# Antibody Fv substitutions against the acyl-coenzyme A thioesterase THEM4

The target is acyl-coenzyme A thioesterase THEM4 from Bacillota.

Target sequence: MENALDAMLARGEHTFWNYLGCEYISGDQNEVKIELDAQEHHTNSLGIIHGGVLTSLMDQAMGMVATARKNLDSCVTTNLNVHFMSPMKQGRLFVSAIILHEAGRSLTSQARIHDSEGNLGCMATGSFRVIQRKS

Starting Fv, numbered sequentially along each chain: VH: EVQLVQSGAEVKKPGESLKISCKGSGYSLIFYYVGWVRQMPGKGLEWMGDIYINSGSTYYSEKFKVQVTISADKSISTAYLQWSSLKASDTAMYYCARTDSRAGRAFAYWGQGTLVTVSS VL: DIVMTQTPLSLSVTPGQPASISCRSSQSLILYDGKNALHWYLQKPGQSPQLLIYEASNRFEGVPDRFSGSGSGTDFTLKISRVEAEDVGVYYCMQSLYTKKTFGQGTKVEIK

Modelled complex:
């Protein structure tokens, strides 16, 4: 294993990651990028992407960058604040997350989702706490 | 480090089916895009399509989308390129390549190539 | 479809002299994150392609610093500050703006 992200992805095979349909693009200790080719089943009754899907994508990406920052350890979400600024449609969603602050076992991160035209649809901030991963 | 090992050279007749493979090291292949690239004799590189092995999601060049099938078996970290009926014009070198997290969507690692010869 | 056009298609260079290869795309390659989805590869004689430059200007791990990339949007350049015998081969640009990819035609670099 080259890093904590590779290990995390390997453990994710039968988890929500695969159920949701996430695709890993790139990541390091400062930034993670993931994508979802959102399908009809990701939409709500209004035909736009369900807020829970958008929230899950941002939580996933922020958790991943927090894990990459701490290398060899895992993180859990302790707080998540989401802003849905514009409706997002079925199609490819581009998710990015960065670390904003790190103090001991606590990390604060930010995530954003853009559409394929570069429009920002939502953003979140999150707090994460390092835990020891059991093998 | 990262190694992509392709199946051996093939000599086939028109109308025959063929499936060639690209095998990588464990989880490092299934969580990245694997692309297939054709190089006809004396010609340049042509992107055929990609697969994200973990999800099975595939993306095809318009030129190749009805010509070949890209698939994978994630349990053995292997991607496949398949023809149901080969043509003489399919004679080419076929490379697989993998993206890397530190290089965005660039093909950072390449297989050794599989030469496919289709002749009567 | 995004068309990638390389110039020149062939280049003969005296050893130790610089070389420059141009790549132009039919549309802007700037992605949502501000990065250029343009990459450079070298295929040496008888070998598989290898990545040189990713996202227009970043050298991939192990690539000598005589290789550099520049440009943004639609116009990109690969430079070799001092061509060596081992640099002989065909150079390709590739765009990866969306899910589909396109190679340029290639530029053959030879030592004269």
């Amino acid at each position: 294993m080259e890093n904590a992200l590779d290990a995390m992805l390997a453990r994710g095979e039968h988890t929500f990651w695969n159920y949701l349909g996430c695709e890993y693009i790139s990541g390091d200790q400062n930034e993670v990028k993931i994508e979802l080719d959102a399908q009809e089943h990701h939409t709500n009754s209004l035909g736009i992407i369900h807020g829970g899907v958008l929230t899950s994508l941002m939580d996933q990406a922020m958790g991943m960058v927090a894990t990459a920052r701490k290398n060899l350890d895992s993180c859990v979400t302790t707080n998540l604040n989401v802003h849905f600024m514009s409706p997002m449609k079925q199609g490819r969603l581009f998710v990015s997350a960065i670390i904003l602050h790190e103090a001991g076992r606590s990390l604060t991160s930010q995530a954003r989702i853009h559409d394929s035209e570069g429009n920002l649809g939502c953003m979140a901030t999150g707090s994460f706490r390092v835990i020891q991963r059991k093998s | 480090e990262v190694q992509l090992v392709q199946s051996g050279a093939e000599v086939k007749k028109p109308g025959e089916s063929l499936k060639i493979s690209c095998k990588g090291s464990g989880y490092s292949l299934i969580f990245y895009y694997v692309g297939w690239v054709r190089q006809m004799p004396g010609k340049g590189l042509e992107w055929m399509g990609d697969i994200y092995i973990n999800s099975g999601s595939t993306y095809y060049s318009e030129k190749f989308k009805v010509q070949v099938t890209i698939s994978a078996d994630k349990s053995i970290s292997t991607a496949y390129l398949q023809w149901s009926s080969l043509k003489a014009s399919d004679t080419a070198m076929y490379y697989c390549a993998r993206t890397d997290s530190r290089a965005g969507r660039a093909f950072a690692y390449w297989g050794q190539g599989t030469l496919v010869t289709v002749s009567s | 479809d995004i068309v990638m056009t390389q110039t020149p298609l062939s280049l003969s260079v005296t050893p130790g002299q610089p070389a420059s290869i141009s790549c132009r795309s039919s549309q802007s390659l700037i992605l949502y994150d501000g990065k250029n989805a343009l990459h450079w590869y070298l295929q040496k004689p008888g070998q598989s392609p290898q990545l040189l430059i990713y996202e227009a200007s970043n050298r991939f791990e192990g690539v000598p610093d005589r290789f550099s990339g520049s440009g943004s949007g639609t116009d990109f350049t690969l430079k070799i500050s001092r061509v060596e015998a081992e640099d002989v081969g065909v150079y390709y640009c590739m765009q990866s703006l969306y899910t589909k990819k396109t190679f340029g035609q290639g530029t053959k670099v030879e030592i004269k």

All structures and binding outcomes here are computational estimates, and none has been measured.

## Light Y32H

Binding-wise, the light Y32H mutant is predicted to be severely impaired. In the parent sequence, light Tyr32 in CDR-L1 rests against target Phe94 and His114, both on strands. The mutant cannot be placed reliably on the target, so there are no new contacts to compare. Histidine is smaller and more polar than tyrosine, and it probably covers this aromatic patch less well. Light Tyr32 stays.

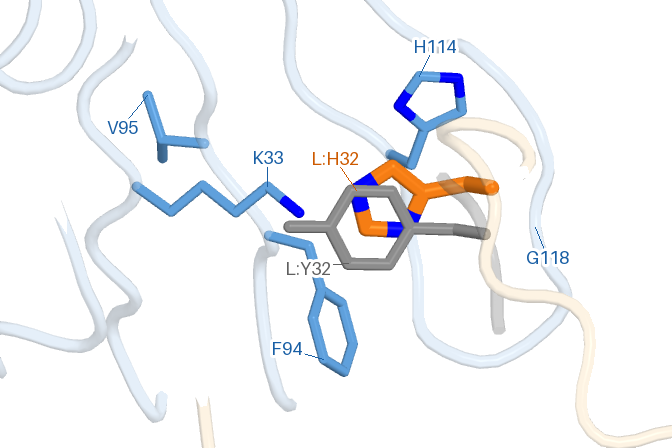
Light Y32H near target Phe94 and His114, with the old side chain in gray, the new one in orange and target residues in blue. Only one of the repeated predictions is pictured each time, with dashes for its possible hydrogen bonds; some don't hold up in repeat predictions, and the text doesn't count them.

## Heavy N54S

The computed binding call for heavy N54S is a gain. Heavy Asn54 in CDR-H2 hydrogen bonds to Asn18 on a target helix, and serine keeps that bond with a shorter side chain. Elsewhere, light Tyr98 settles against target Ser116 and bonds to its backbone. The local contact does not explain the gain, though a smaller residue may let the Fv seat better. N54S joins the parent sequence.

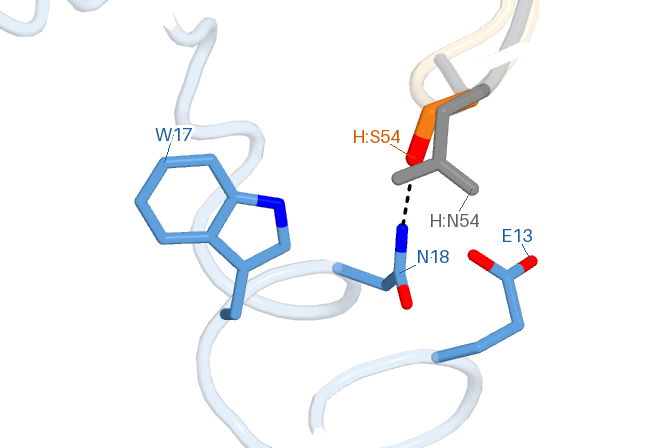
Heavy N54S beside target Glu13, Trp17 and Asn18.

## Heavy S54K + heavy S55R + light D33W

The modelled interface after heavy S54K + heavy S55R + light D33W is plausibly far less stable. In the parent sequence, heavy Ser54 bonds to target Asn18, heavy Ser55 grazes target Glu23, and light Asp33 forms a salt bridge with target Lys33.

The mutant yields no trustworthy binding geometry. Tryptophan cannot keep the salt bridge, and the long cationic side chains may crowd CDR-H2, but the blame cannot be assigned from this mutant alone. None of the substitutions is kept.

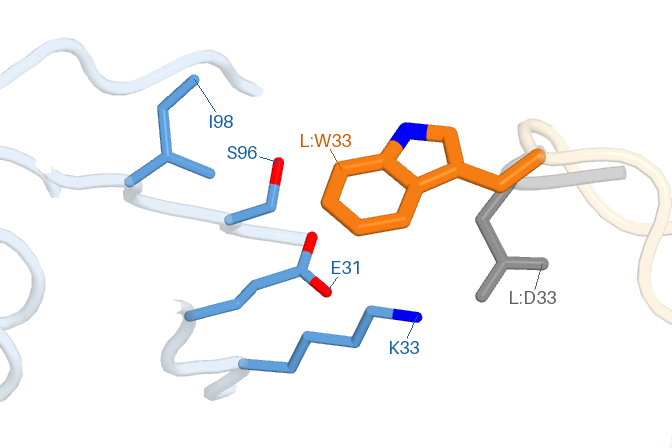
Light D33W, laid onto the parent pose, near target Glu31, Lys33, Ser96 and Ile98.

## Heavy S101G

In predicted binding, the heavy S101G mutant is improved. Heavy Ser101 in CDR-H3 lies against target Tyr24. Glycine trades that contact for a backbone-to-backbone hydrogen bond with target Gly27, while light Tyr98 loses its packing against target Ser116. Glycine's flexibility may help this version of the loop meet the target strand. S101G is carried forward with N54S.

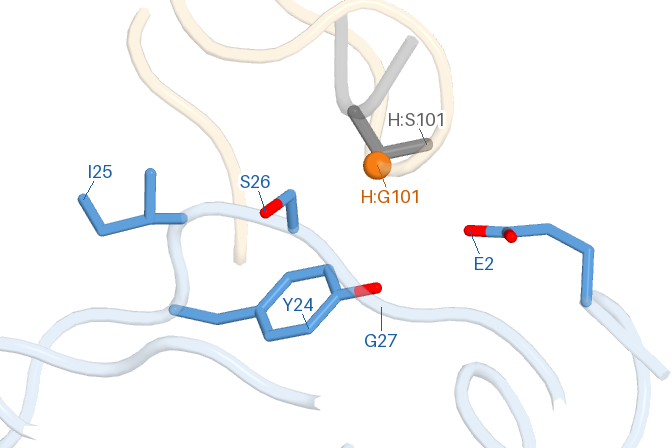
Heavy S101G with target Glu2 and the stretch from Tyr24 to Gly27.

## Heavy D100S

For heavy D100S, the predicted binding call is a loss. Heavy Asp100 in CDR-H3 only brushes target Ile25, and serine makes similarly faint contact with target Glu2 and Ile25. Nearby, heavy Arg98 gains a salt bridge to target Glu2, while heavy Tyr32 bonds to that glutamate and leans on target Asp6.

Removing a negative charge near an acidic helix looks helpful, so the contacts do not explain the loss. The parent sequence is unchanged.

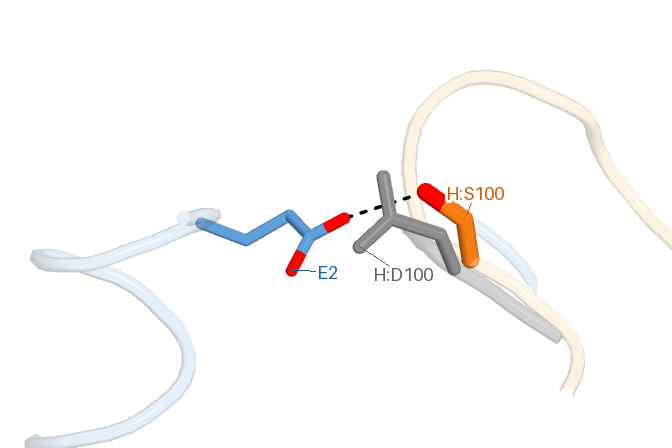
Heavy D100S near target Glu2.

## Heavy S54K

After heavy S54K, the interface is expected to be much less stable. Lysine replaces serine's hydrogen bond to target Asn18 with simple packing and reaches target Glu13 for a salt bridge. Heavy Ser55 gains contact with target Glu23, but heavy Tyr33 loses its packing there and heavy Tyr59 its hydrogen bond. Heavy Phe31 also comes away from target Glu13.

The likely lesson is that a new salt bridge may not repay the disturbance a long side chain causes around it. Heavy Ser54 stays.

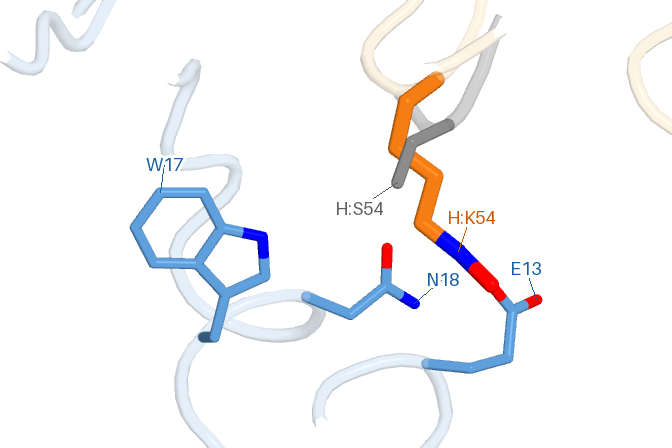
Heavy S54K with target Glu13, Trp17 and Asn18.

## Heavy S54N

Binding-wise, the heavy S54N reversion is computed to be impaired. Both residues hydrogen bond to target Asn18. With asparagine, however, packing is lost between heavy Phe31 and target Glu13 and between heavy Tyr33 and target Glu23, and light Asp33 comes near the like-charged target Glu31. Serine is now preferred in two backgrounds, which suggests that small size matters here, and it is retained.

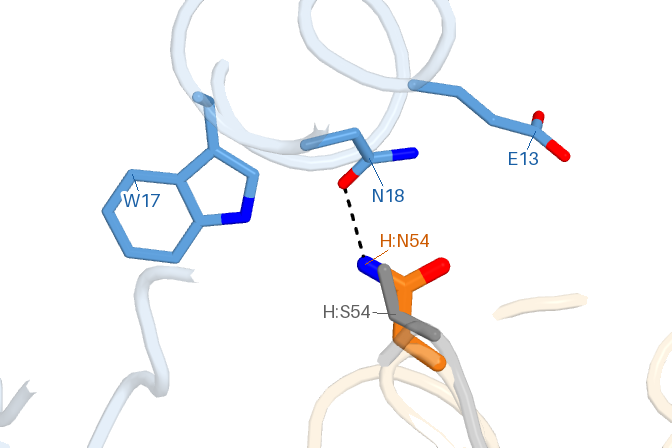
Heavy S54N next to target Glu13, Trp17 and Asn18.

## Heavy R105N

The modelled binding call for heavy R105N is essentially no change. Heavy Arg105 in CDR-H3 lies against target Ile25 and pairs with target Glu35, but it also sits near the positive target Arg92. Asparagine hardly reaches the isoleucine or the glutamate, and the Fv shifts.

Heavy Ser55 and Ser57 gain contacts with target Glu23 and Asp37, respectively, while heavy Phe31 and Tyr32 lose some on the target helix. These changes, along with relief of the repulsion, may roughly cancel. The parent sequence keeps arginine.

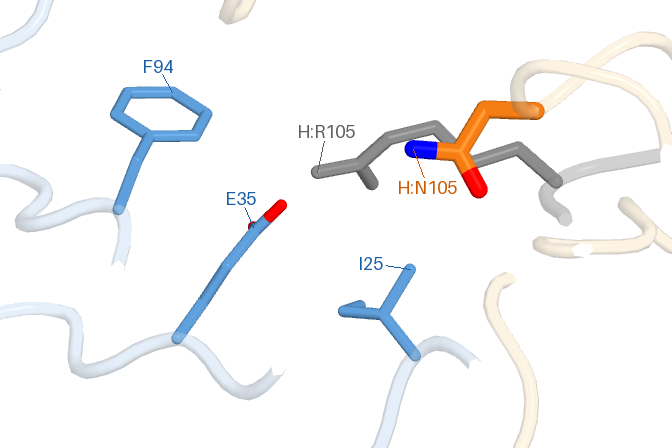
Heavy R105N among target Ile25, Glu35 and Phe94.

## Light Y98H

The predicted interface after light Y98H is plausibly about as stable as before. In the current parent sequence, light Tyr98 in CDR-L3 makes only glancing contact with target Ser116, and histidine does the same. There seems to be little at stake in this exchange, and it is not adopted.

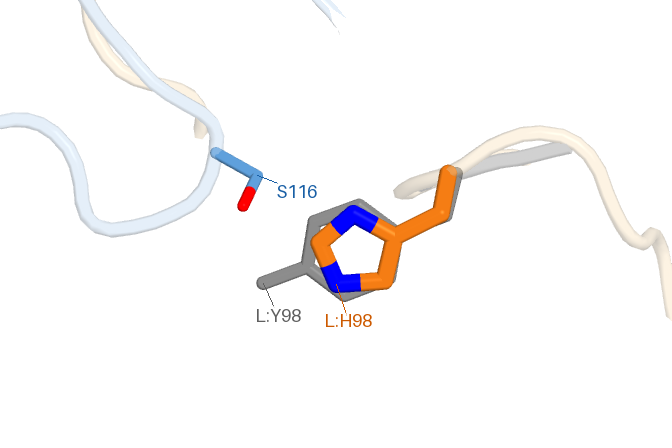
Light Y98H beside target Ser116.

## Heavy Y33F

Predicted binding for the heavy Y33F mutant is strongly impaired. Heavy Tyr33 in CDR-H1 hydrogen bonds to target Glu23 and Arg92 and sits against target Glu23 and Ile25. Phenylalanine keeps only the isoleucine contact, and a salt bridge from heavy framework Lys74 to target Glu13 also disappears. Because the substitution removes just the hydroxyl, that group appears to anchor this charged patch. Tyrosine stays.

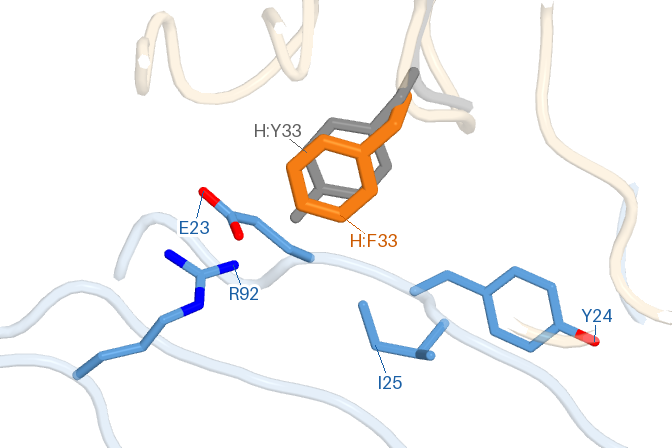
Heavy Y33F with target Glu23, Tyr24, Ile25 and Arg92.

## Heavy Y52R + heavy G101I + light D33Q

The computed call for heavy Y52R + heavy G101I + light D33Q is a large loss of binding. In the parent sequence, heavy Tyr52 in CDR-H2 covers target Glu23 and bonds to the backbone of target Tyr24. Heavy Gly101 bonds to target Gly27, and light Asp33 pairs with target Lys33.

No dependable arrangement emerges for the mutant. The missing ring, a branched side chain beside the target strand and the lost charge could each contribute. The parent sequence stands.

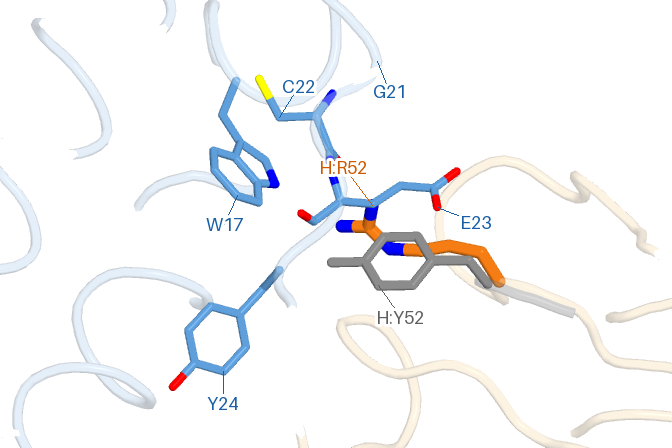
Heavy Y52R, laid onto the parent pose, near target Trp17 and Gly21 through Tyr24.

## Heavy S55R + heavy D100S + heavy G101S

With heavy S55R + heavy D100S + heavy G101S, the modelled interface is plausibly more stable. Where heavy Ser55 bonds to target Glu23, arginine instead lies against target Gly21 and bonds to the backbones of target Asn18 and Gly21.

Heavy Ser100 makes little contact itself, but heavy Arg98 again gains its salt bridge to target Glu2. Heavy Ser101 keeps the backbone bond to target Gly27, bonds through its own backbone to target Glu2, and adds packing and a hydrogen bond with target Tyr24. Heavy Ser54 lets go of target Asn18, and heavy Phe31 of target Glu13.

D100S alone is a predicted loss and G101S reverses an earlier gain, so either the arginine outweighs them or they behave differently together. All three enter the parent sequence.

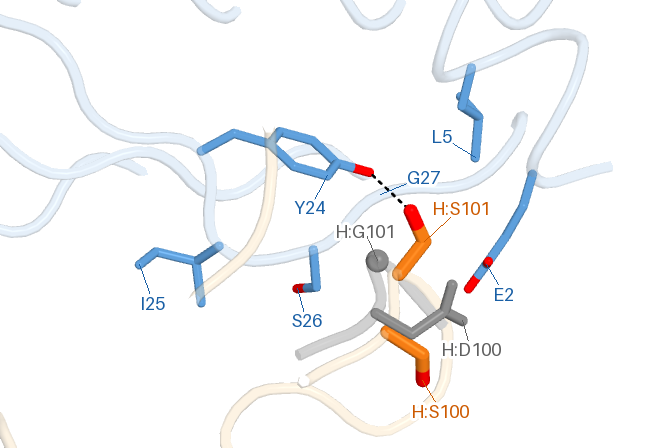
Heavy G101S + heavy D100S near target Glu2, Leu5 and Tyr24 through Gly27.

## Heavy R55N

Binding-wise, the heavy R55N mutant is expected to be greatly impaired. Asparagine keeps the backbone bond to target Gly21 but loses the packing there and the bond to the target Asn18 backbone. Heavy Ser54 regains target Asn18, while heavy Tyr59 loses packing against target Arg92 and heavy Ser101 loses its bond to target Tyr24. Arginine's reach and multiple donors probably suit these backbone carbonyls better than a short amide does, and it stays.

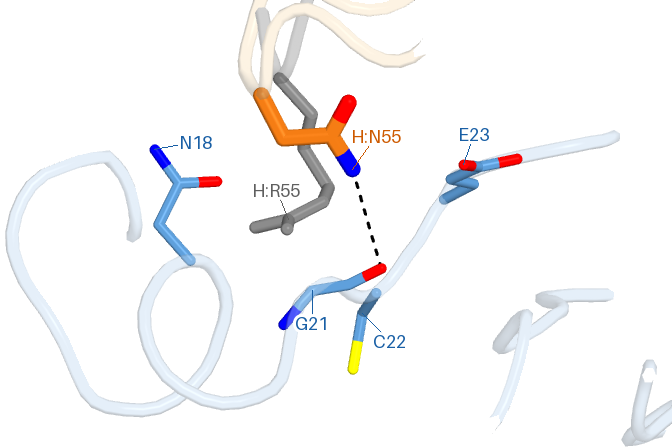
Heavy R55N with target Asn18, Gly21, Cys22 and Glu23.

## Heavy Y32L + heavy S54N + heavy Y59L

The predicted binding call for heavy Y32L + heavy S54N + heavy Y59L is a loss. Heavy Leu32 in CDR-H1 still meets target Tyr24 but cannot make tyrosine's hydrogen bond to target Asp6. Heavy Asn54 bonds to target Glu13, as serine now does. Heavy Leu59 in CDR-H2 gives up hydrogen bonds to target Glu23 and Arg92 and scarcely reaches the latter.

Heavy Ser101 gains a bond to the target Gly27 backbone, but heavy Tyr33, heavy Arg98 and light Tyr98 lose polar links to target Arg92, Glu2 and Ser116, respectively. A thinner polar network is a reasonable explanation, though no single substitution is isolated. None is kept.

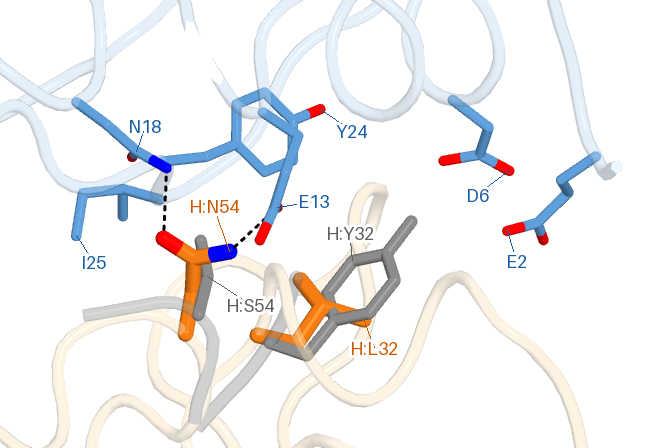
Heavy Y32L + heavy S54N near target Asp6, Glu13, Asn18 and Tyr24.

## The resulting design

The best design is the starting Fv with heavy N54S + heavy S55R + heavy D100S, heavy position 101 having returned to serine. Its predicted binding is far better than that of the start, and its interface is modelled with confidence.

Final sequence: VH: EVQLVQSGAEVKKPGESLKISCKGSGYSLIFYYVGWVRQMPGKGLEWMGDIYISRGSTYYSEKFKVQVTISADKSISTAYLQWSSLKASDTAMYYCARTSSRAGRAFAYWGQGTLVTVSS VL: DIVMTQTPLSLSVTPGQPASISCRSSQSLILYDGKNALHWYLQKPGQSPQLLIYEASNRFEGVPDRFSGSGSGTDFTLKISRVEAEDVGVYYCMQSLYTKKTFGQGTKVEIK

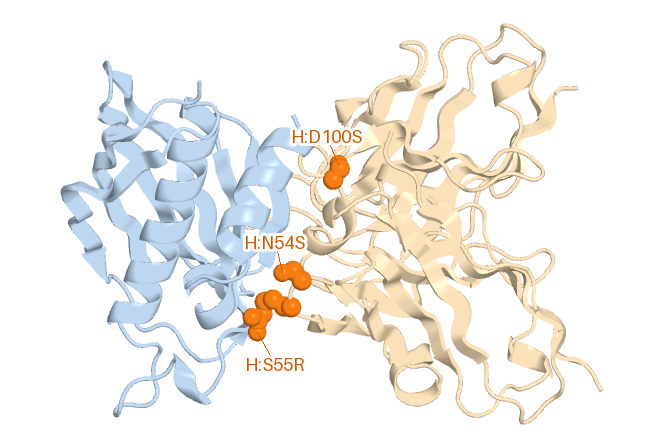
The whole final complex, with the target in pale blue, the Fv in pale orange and the side chains that differ from the start as orange spheres.

## What this target wants

The predictions favor tyrosines at heavy 33, 52 and 59 around target Glu23 through Ile25 and Arg92, with the clearest evidence for the hydroxyl of heavy Tyr33. They also favor light Tyr32 over the target's Phe94 and His114 patch, a small serine at heavy 54, and arginine at heavy 55 to reach the target backbone.

In CDR-H3, a small residue at heavy 101 allows backbone pairing with target Gly27, while serine at heavy 100 is favored only alongside heavy Arg55 and Ser101. Heavy Tyr32 and light Asp33 look worth keeping for target Asp6 and Lys33, although both are changed only in combinations. Heavy 105 tolerates asparagine and light 98 histidine, without predicted benefit.

The models argue against lysine or asparagine at heavy 54, asparagine at heavy 55, phenylalanine at heavy 33 and histidine at light 32, and against adding a salt bridge at the expense of the contacts around target Glu23.